Scientist: The target is an SCP2 domain-containing protein from Rhodotorula, with this sequence: MSIAVSEIPSTKLFDLIKEGLEGMSDKEKKDNIKKVNGIFEMNVKSGSNEATYTIDLKKEGKVYKGSAKPKADVTISLQDDVFQQLADGKINGQKAFMSGKLKVRGNIMLATKLDTVLKGAQKKANL

The starting design is an 84-residue minibinder: NFEDLSKDEVFENLRYFLAFLVALEILAEGRRNGLSDKEVMELYERTARKLAKSDVTREAFRRAKRIILSFIEKGEYSKVDPNQ

Structure prediction before any mutation:
Amino acid sequence: MSIAVSEIPSTKLFDLIKEGLEGMSDKEKKDNIKKVNGIFEMNVKSGSNEATYTIDLKKEGKVYKGSAKPKADVTISLQDDVFQQLADGKINGQKAFMSGKLKVRGNIMLATKLDTVLKGAQKKANL
Amino acid sequence: NFEDLSKDEVFENLRYFLAFLVALEILAEGRRNGLSDKEVMELYERTARKLAKSDVTREAFRRAKRIILSFIEKGEYSKVDPNQ
Repeated sequence: MSIAVSEIPSTKLFDLIKEGLEGMSDKEKKDNIKKVNGIFEMNVKSGSNEATYTIDLKKEGKVYKGSAKPKADVTISLQDDVFQQLADGKINGQKAFMSGKLKVRGNIMLATKLDTVLKGAQKKANL
Repeated sequence: NFEDLSKDEVFENLRYFLAFLVALEILAEGRRNGLSDKEVMELYERTARKLAKSDVTREAFRRAKRIILSFIEKGEYSKVDPNQ
């Protein structure tokens, strides 16, 4: 079931990540939680529209629309156009960061552990 | 437009973005600990070697290295520090 917001096109990326994570077994989800033990909250804005998503790799091993519960370990805020361009490979993170359209807070080194989970999600989404 | 890309390409681009975030944190950590630019780059290289287990991840950290060098040269990384 889609968690995207049509007014914010980059939120379709969360459907893709969710597809990969839901394709995992309960054991794989528990392994992800053990490896990461962290919650990422992402906020995406497009004009007056805004959406928040949580990648919970601490309790449930799921992606859902909404703010983190419990509080996120990493918070990432970005404009929709920037997130689309990052996913499209047309803009690097430096330009996004220097323009003020990308903001990050928290325990950012957890991103190293999220990479392993995204690699696994990539495999599952291709099935 | 990312919707025209394959799922593999989109995931690879997202993983490139994650490597960039890691690079920013290493830079911020180096600043918090008073590391020289050389020491920051050595820390980055060690971290990248430990984490880059695939061709995609190795390329991601290679691209992020160029970004770190640019930030060091221009001094433009203070907004990444989670304790700002």

Where does it sit?

Colleague: On a mostly helical site, where hydrophobic target residues such as Leu16, Phe97, Met109 and Leu118 lie alongside polar ones such as Asp88, Gln94 and Gln122. The binder meets it mainly through helix 1. All structures and binding outcomes here are computed predictions, not measurements.

Scientist: Each trial builds on the parent sequence, the best design so far. What does p.Leu14His do in helix 1?

Colleague: The modelled interface deteriorates sharply, and the edit is dropped. Binder Leu14 rests against target Phe83 and Ala87, whereas the histidine variant cannot be placed reliably. A polar ring probably suits this greasy patch poorly.

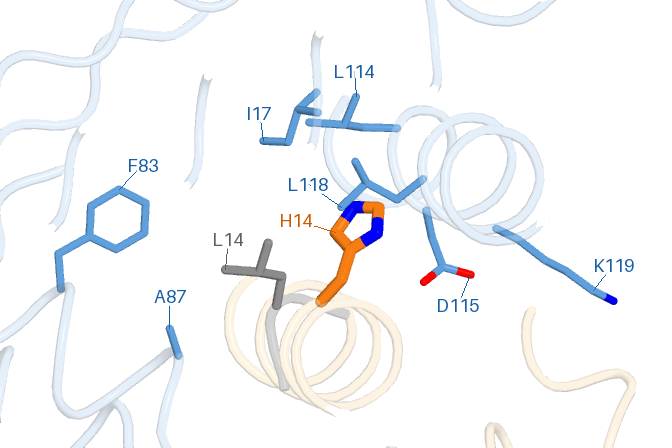
The p.Leu14His variant is overlaid on the parent pose near target Phe83 and Ala87, with the old side chain gray, the new one orange and target residues blue. Dashes in these pictures mark polar contacts in a single prediction; a bond that most other predictions lack is treated as absent in the text.

Scientist: And p.Glu3Ser, in the opening loop?

Colleague: The modelled interface deteriorates, so glutamate stays. It forms a salt bridge with target Lys12, while serine only grazes target Asp88. Binder Asn1 and Phe2 also lose their backbone hydrogen bonds to Asp88, suggesting a wider disturbance of the loop.

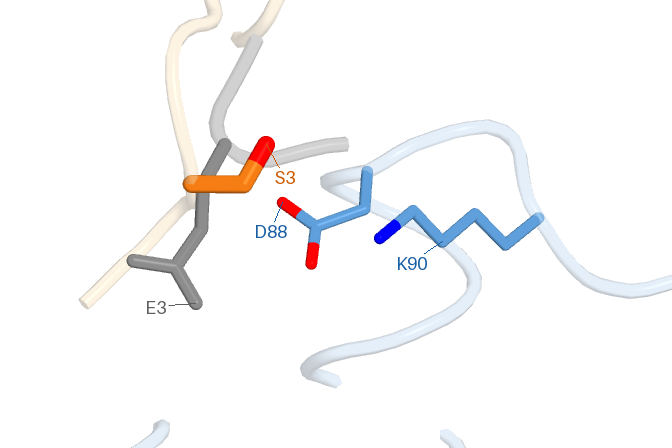
The p.Glu3Ser site appears near target Asp88 and Lys90, with the old binder overlaid on the new pose.

Scientist: What about p.Phe2Lys + p.Arg15Tyr + p.Val22His + p.Glu25Ile?

Colleague: Together they make the modelled interface deteriorate severely, and none is kept. In the parent sequence, Phe2 lies against target Leu13 and its neighbours, Arg15 pairs with target Asp115, and Val22 and Glu25 meet target Met109. The variant has no dependable placement, and no single edit can be blamed.

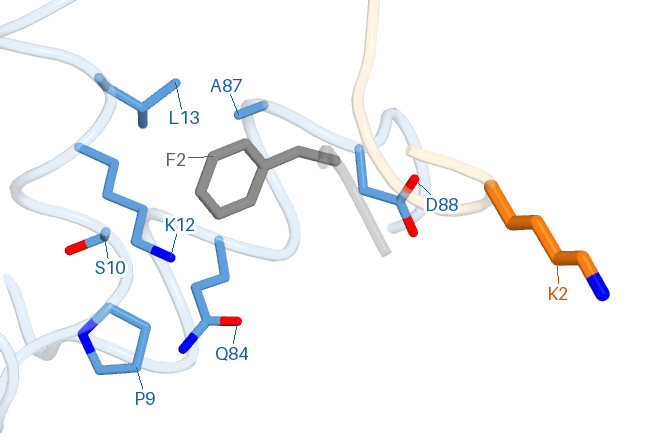
The p.Phe2Lys edit is overlaid on the parent pose near target Lys12, Leu13 and Asp88.

Scientist: How does p.Asn13Ala fare in helix 1?

Colleague: The modelled interface holds steady, and the parent sequence stands. Alanine still touches target Ala87 but gives up asparagine's hydrogen bond to its backbone, so that bond seems dispensable.

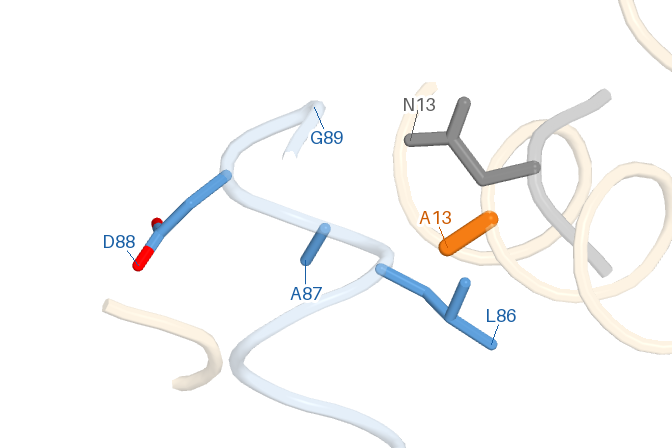
The p.Asn13Ala edit is shown beside target Leu86, Ala87 and Asp88.

Scientist: What comes of p.Phe71Tyr, in helix 3?

Colleague: Little changes in the modelled interface, so it is not adopted. Phenylalanine contacts target Gln94 and Met98, and tyrosine retains only Gln94. Either aromatic ring appears acceptable.

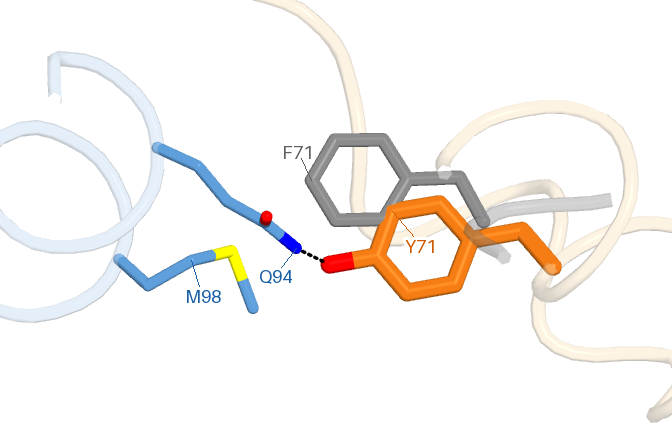
Target Gln94 and Met98 accompany p.Phe71Tyr, with the old binder overlaid on the new pose.

Scientist: And p.Phe11Gly + p.Phe20Leu + p.Glu76Ser + p.Tyr77Phe?

Colleague: The modelled interface deteriorates greatly, with no reliable pose, and the set is discarded. It removes the binder's Phe11 ring from target Leu16, Ile17 and Ala121, and its Phe20 ring from target Gly93, Gln94 and Phe97. Binder Glu76 and Tyr77 have little or no target contact, so I suspect the helix edits, though this trial cannot separate them.

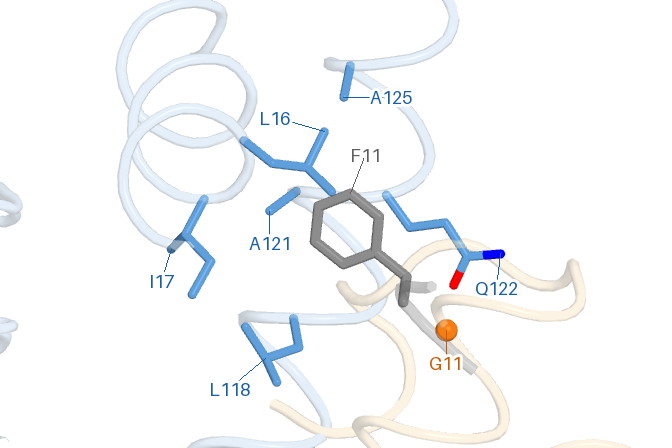
The p.Phe11Gly edit is overlaid on the parent pose near target Leu16, Ile17 and Ala121.

Scientist: What does p.Phe2Val do alone?

Colleague: It makes the modelled interface deteriorate, so phenylalanine remains. From the opening loop, the ring spans target Ser10, Lys12, Leu13, Gln84, Ala87 and Asp88, of which valine reaches only Leu13. A short, branched side chain may fit this loop less well.

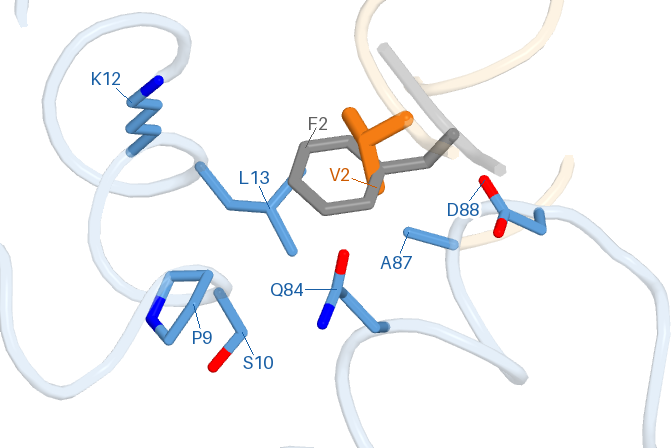
The p.Phe2Val edit is shown among target Lys12, Leu13, Gln84 and Asp88.

Scientist: How about p.Val22Tyr, in helix 1?

Colleague: The modelled interface improves, and this becomes the parent sequence. Tyrosine keeps valine's contacts with target Met109 and Thr112, though not Ala111. Along the helix, binder Leu14, Phe20 and Leu21 now reach target Ile17, Leu102 and Val104 respectively, while binder Ile67 leaves target Asn92 and Gln94. The larger ring may settle the helix into better hydrophobic packing.

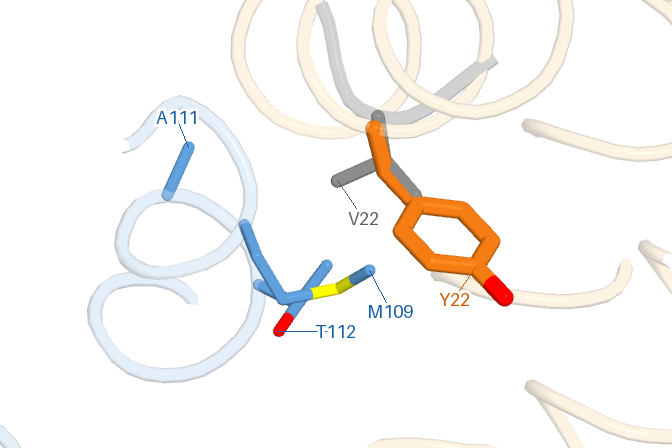
Target Met109, Ala111 and Thr112 are drawn around p.Val22Tyr.

Scientist: What happens with p.Phe71Gly?

Colleague: Here the modelled interface deteriorates, and the edit is set aside. Binder Phe71 now covers target Gln94, Phe97 and Met98, whereas glycine scarcely reaches Gln94. Since tyrosine is tolerated, the cost probably comes from losing the ring, or from glycine loosening helix 3.

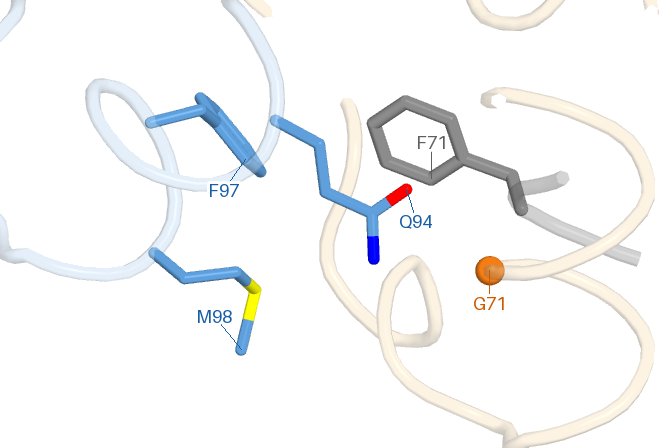
The p.Phe71Gly edit is shown with target Gln94, Phe97 and Met98.

Scientist: And p.Leu5Gln, in the opening loop?

Colleague: The modelled interface is about as good as before, and leucine stays. Leucine leans on target Asp88, while glutamine finds no lasting partner. That contact between a hydrocarbon and an acidic residue seems to contribute little.

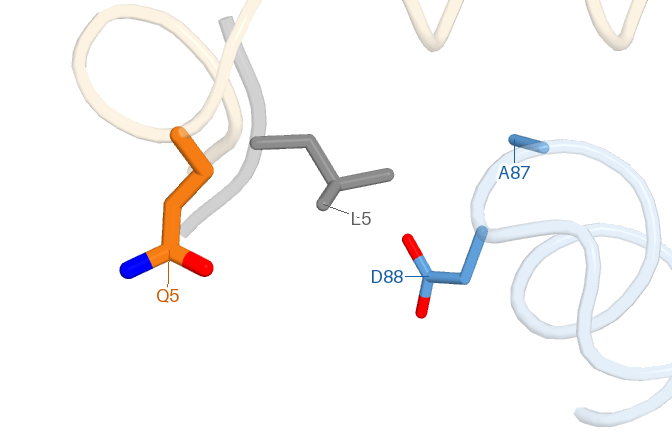
The p.Leu5Gln edit appears beside target Ala87 and Asp88.

Scientist: What is the effect of p.Phe11Asp?

Colleague: A steep deterioration of the modelled interface rules it out. Binder Phe11 nestles among target Leu16, Ala121, Gln122 and Ala125, and with aspartate no convincing pose emerges. Burying a small charged group in this largely nonpolar patch is likely costly, on top of losing the ring's packing.

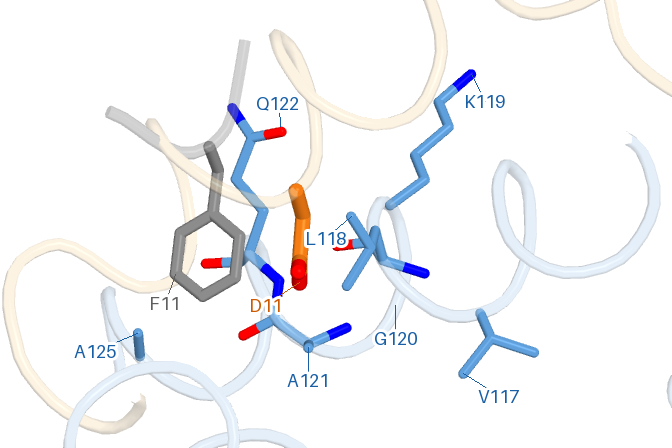
The p.Phe11Asp variant is overlaid on the parent pose near target Ala121, Gln122 and Ala125.

Scientist: What about p.Glu25Ser, further along helix 1?

Colleague: With serine the modelled interface improves, so it joins Tyr22 in the parent sequence. Both side chains touch target Ile108 and Met109, so the contacts alone do not explain the gain. A small neutral residue may be easier than a carboxylate to accommodate beside those hydrophobic groups.

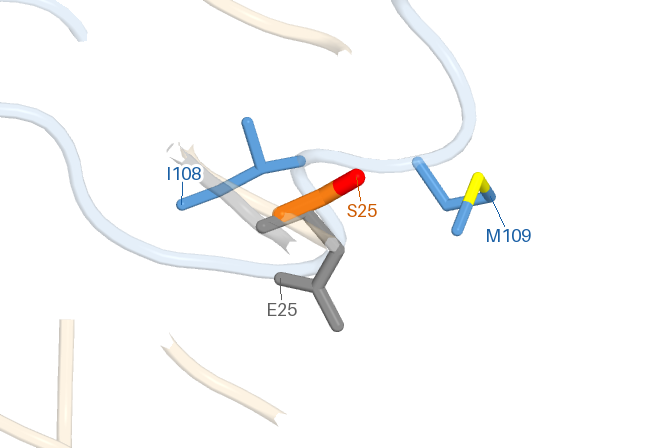
Target Ile108 and Met109 are drawn beside p.Glu25Ser.

Scientist: How does p.Phe2Ser + p.Ser25Val + p.Phe71Asn + p.Glu76Ser turn out?

Colleague: The modelled interface deteriorates drastically, and nothing carries forward. The binder gives up the rings of Phe2 and Phe71, the serine beside target Ile108, and Glu76, which now hydrogen bonds to target Gln94. No trustworthy pose remains, and each edit's share is unknown.

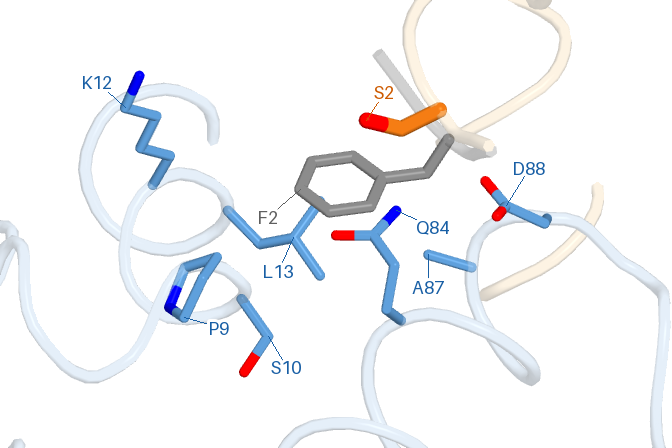
The p.Phe2Ser edit is shown with target Lys12, Leu13, Gln84 and Asp88.

Scientist: And p.Phe2Tyr?

Colleague: The modelled interface comes out roughly level, leaving the parent sequence in place. Yet tyrosine holds none of phenylalanine's contacts steadily, and binder Glu3 loses its salt bridge to target Lys12. Those lost contacts therefore cannot by themselves explain the setbacks with valine at position 2 or serine at position 3.

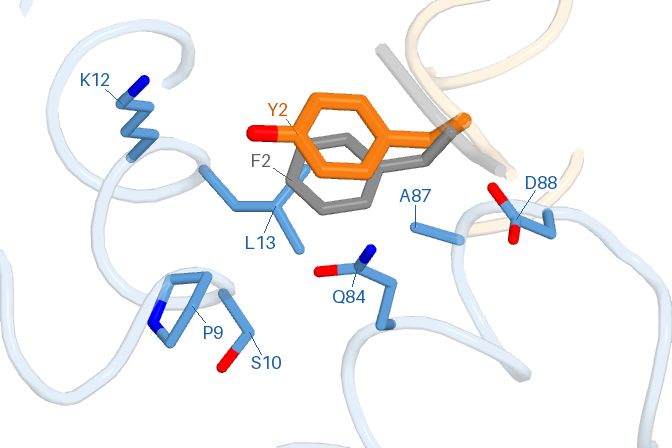
The p.Phe2Tyr edit appears near target Ser10, Lys12, Leu13 and Asp88.

Scientist: What does p.Asn1Ser do at the binder's tip?

Colleague: It makes no appreciable difference to the modelled interface and is not retained. Asparagine's backbone hydrogen bond to target Asp88 gives way to a glancing touch, apparently at little cost.

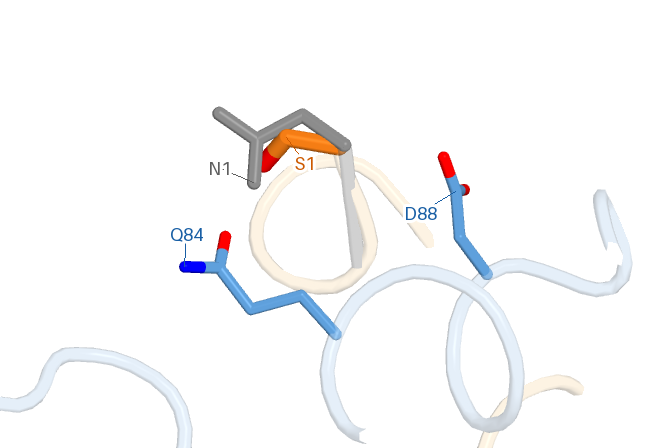
Target Gln84 and Asp88 are shown with p.Asn1Ser.

Scientist: How about p.Phe20Tyr, in helix 1?

Colleague: The modelled interface deteriorates sharply, so phenylalanine stays. Tyrosine still meets target Gly93 and Gln94 but loses Phe97 and Leu102. Binder Leu24 also parts from target Ile108, and binder Asp55 from target Lys35 and Thr116. The added hydroxyl may lack room or a polar partner in this hydrophobic recess, displacing the ring.

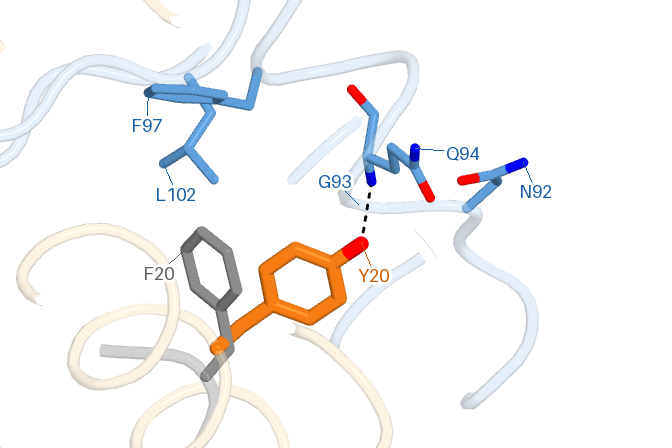
The p.Phe20Tyr edit is shown among target Gly93, Gln94, Phe97 and Leu102.

Scientist: And p.Ala60Leu, in helix 3?

Colleague: The modelled interface neither improves nor deteriorates noticeably, and the parent sequence stands. Leucine keeps alanine's contact with target Asp115 and adds Thr112, but binder Val56 loses that same threonine. The exchange may simply balance out.

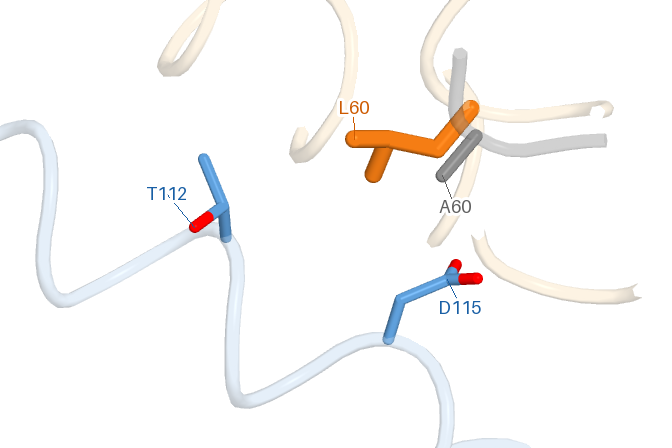
The p.Ala60Leu edit appears beside target Thr112 and Asp115.

Scientist: What comes of p.Asn1Ser + p.Asp8Ser + p.Asp37Glu + p.Ala60Leu?

Colleague: The modelled interface improves, and all four enter the parent sequence. In helix 1, Ser8 keeps aspartate's hydrogen-bond partners, target Gln122 and Asn126, with the former now a backbone bond. Binder Glu12 and Arg15 gain hydrogen bonds to Gln122, while binder Lys7 releases target Ala125. The new Leu60 again meets target Thr112 and Asp115, Ser1 only brushes the target, and Glu37 in helix 2 has no stable contact. The edits at positions 1 and 60 are neutral alone, which makes Ser8 a plausible contributor, but no trial isolates it.

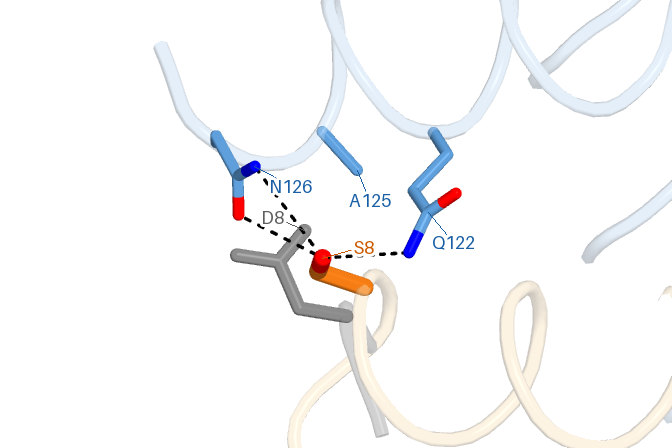
The p.Asp8Ser edit is shown with target Gln122, Ala125 and Asn126.

Scientist: Which design is best overall?

Colleague: The one carrying p.Asn1Ser + p.Asp8Ser + p.Val22Tyr + p.Glu25Ser + p.Asp37Glu + p.Ala60Leu. Its modelled interface is greatly improved over the start and is predicted with confidence. Its sequence is: SFEDLSKSEVFENLRYFLAFLYALSILAEGRRNGLSEKEVMELYERTARKLAKSDVTRELFRRAKRIILSFIEKGEYSKVDPNQ

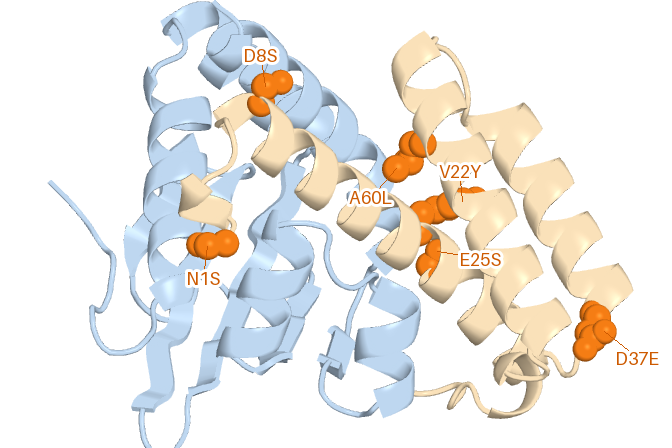
The whole final complex shows the target in pale blue and the binder in pale orange, with side chains that differ from the start as orange spheres.

Scientist: So what does this target want from a binder?

Colleague: The predictions favor a helix with a long hydrophobic face. On the binder, that means Phe11 against target Leu16 and Ala121, Leu14 near target Ile17, and Phe20 against target Phe97 and Leu102. Binder Phe17, Leu18, Leu21 and Leu24 complete the face, though no trial varies them. Near target Met109, the models prefer tyrosine to valine at binder position 22, and serine to glutamate at 25.

Around that core, they favor aromatic rings at binder positions 2 and 71, where phenylalanine and tyrosine both serve. The best model also offers polar partners to target Gln122 from binder positions 8, 12 and 15, and positive charges to target Glu19 and Asp115, though their separate value is untested. Binder positions 1, 5, 13 and 60 tolerate the replacements tried.

The predictions argue against shrinking those outer rings or swapping binder Glu3 for serine. Above all, they disfavor added polarity on the hydrophobic face: aspartate at 11, histidine at 14, or even one extra hydroxyl at 20.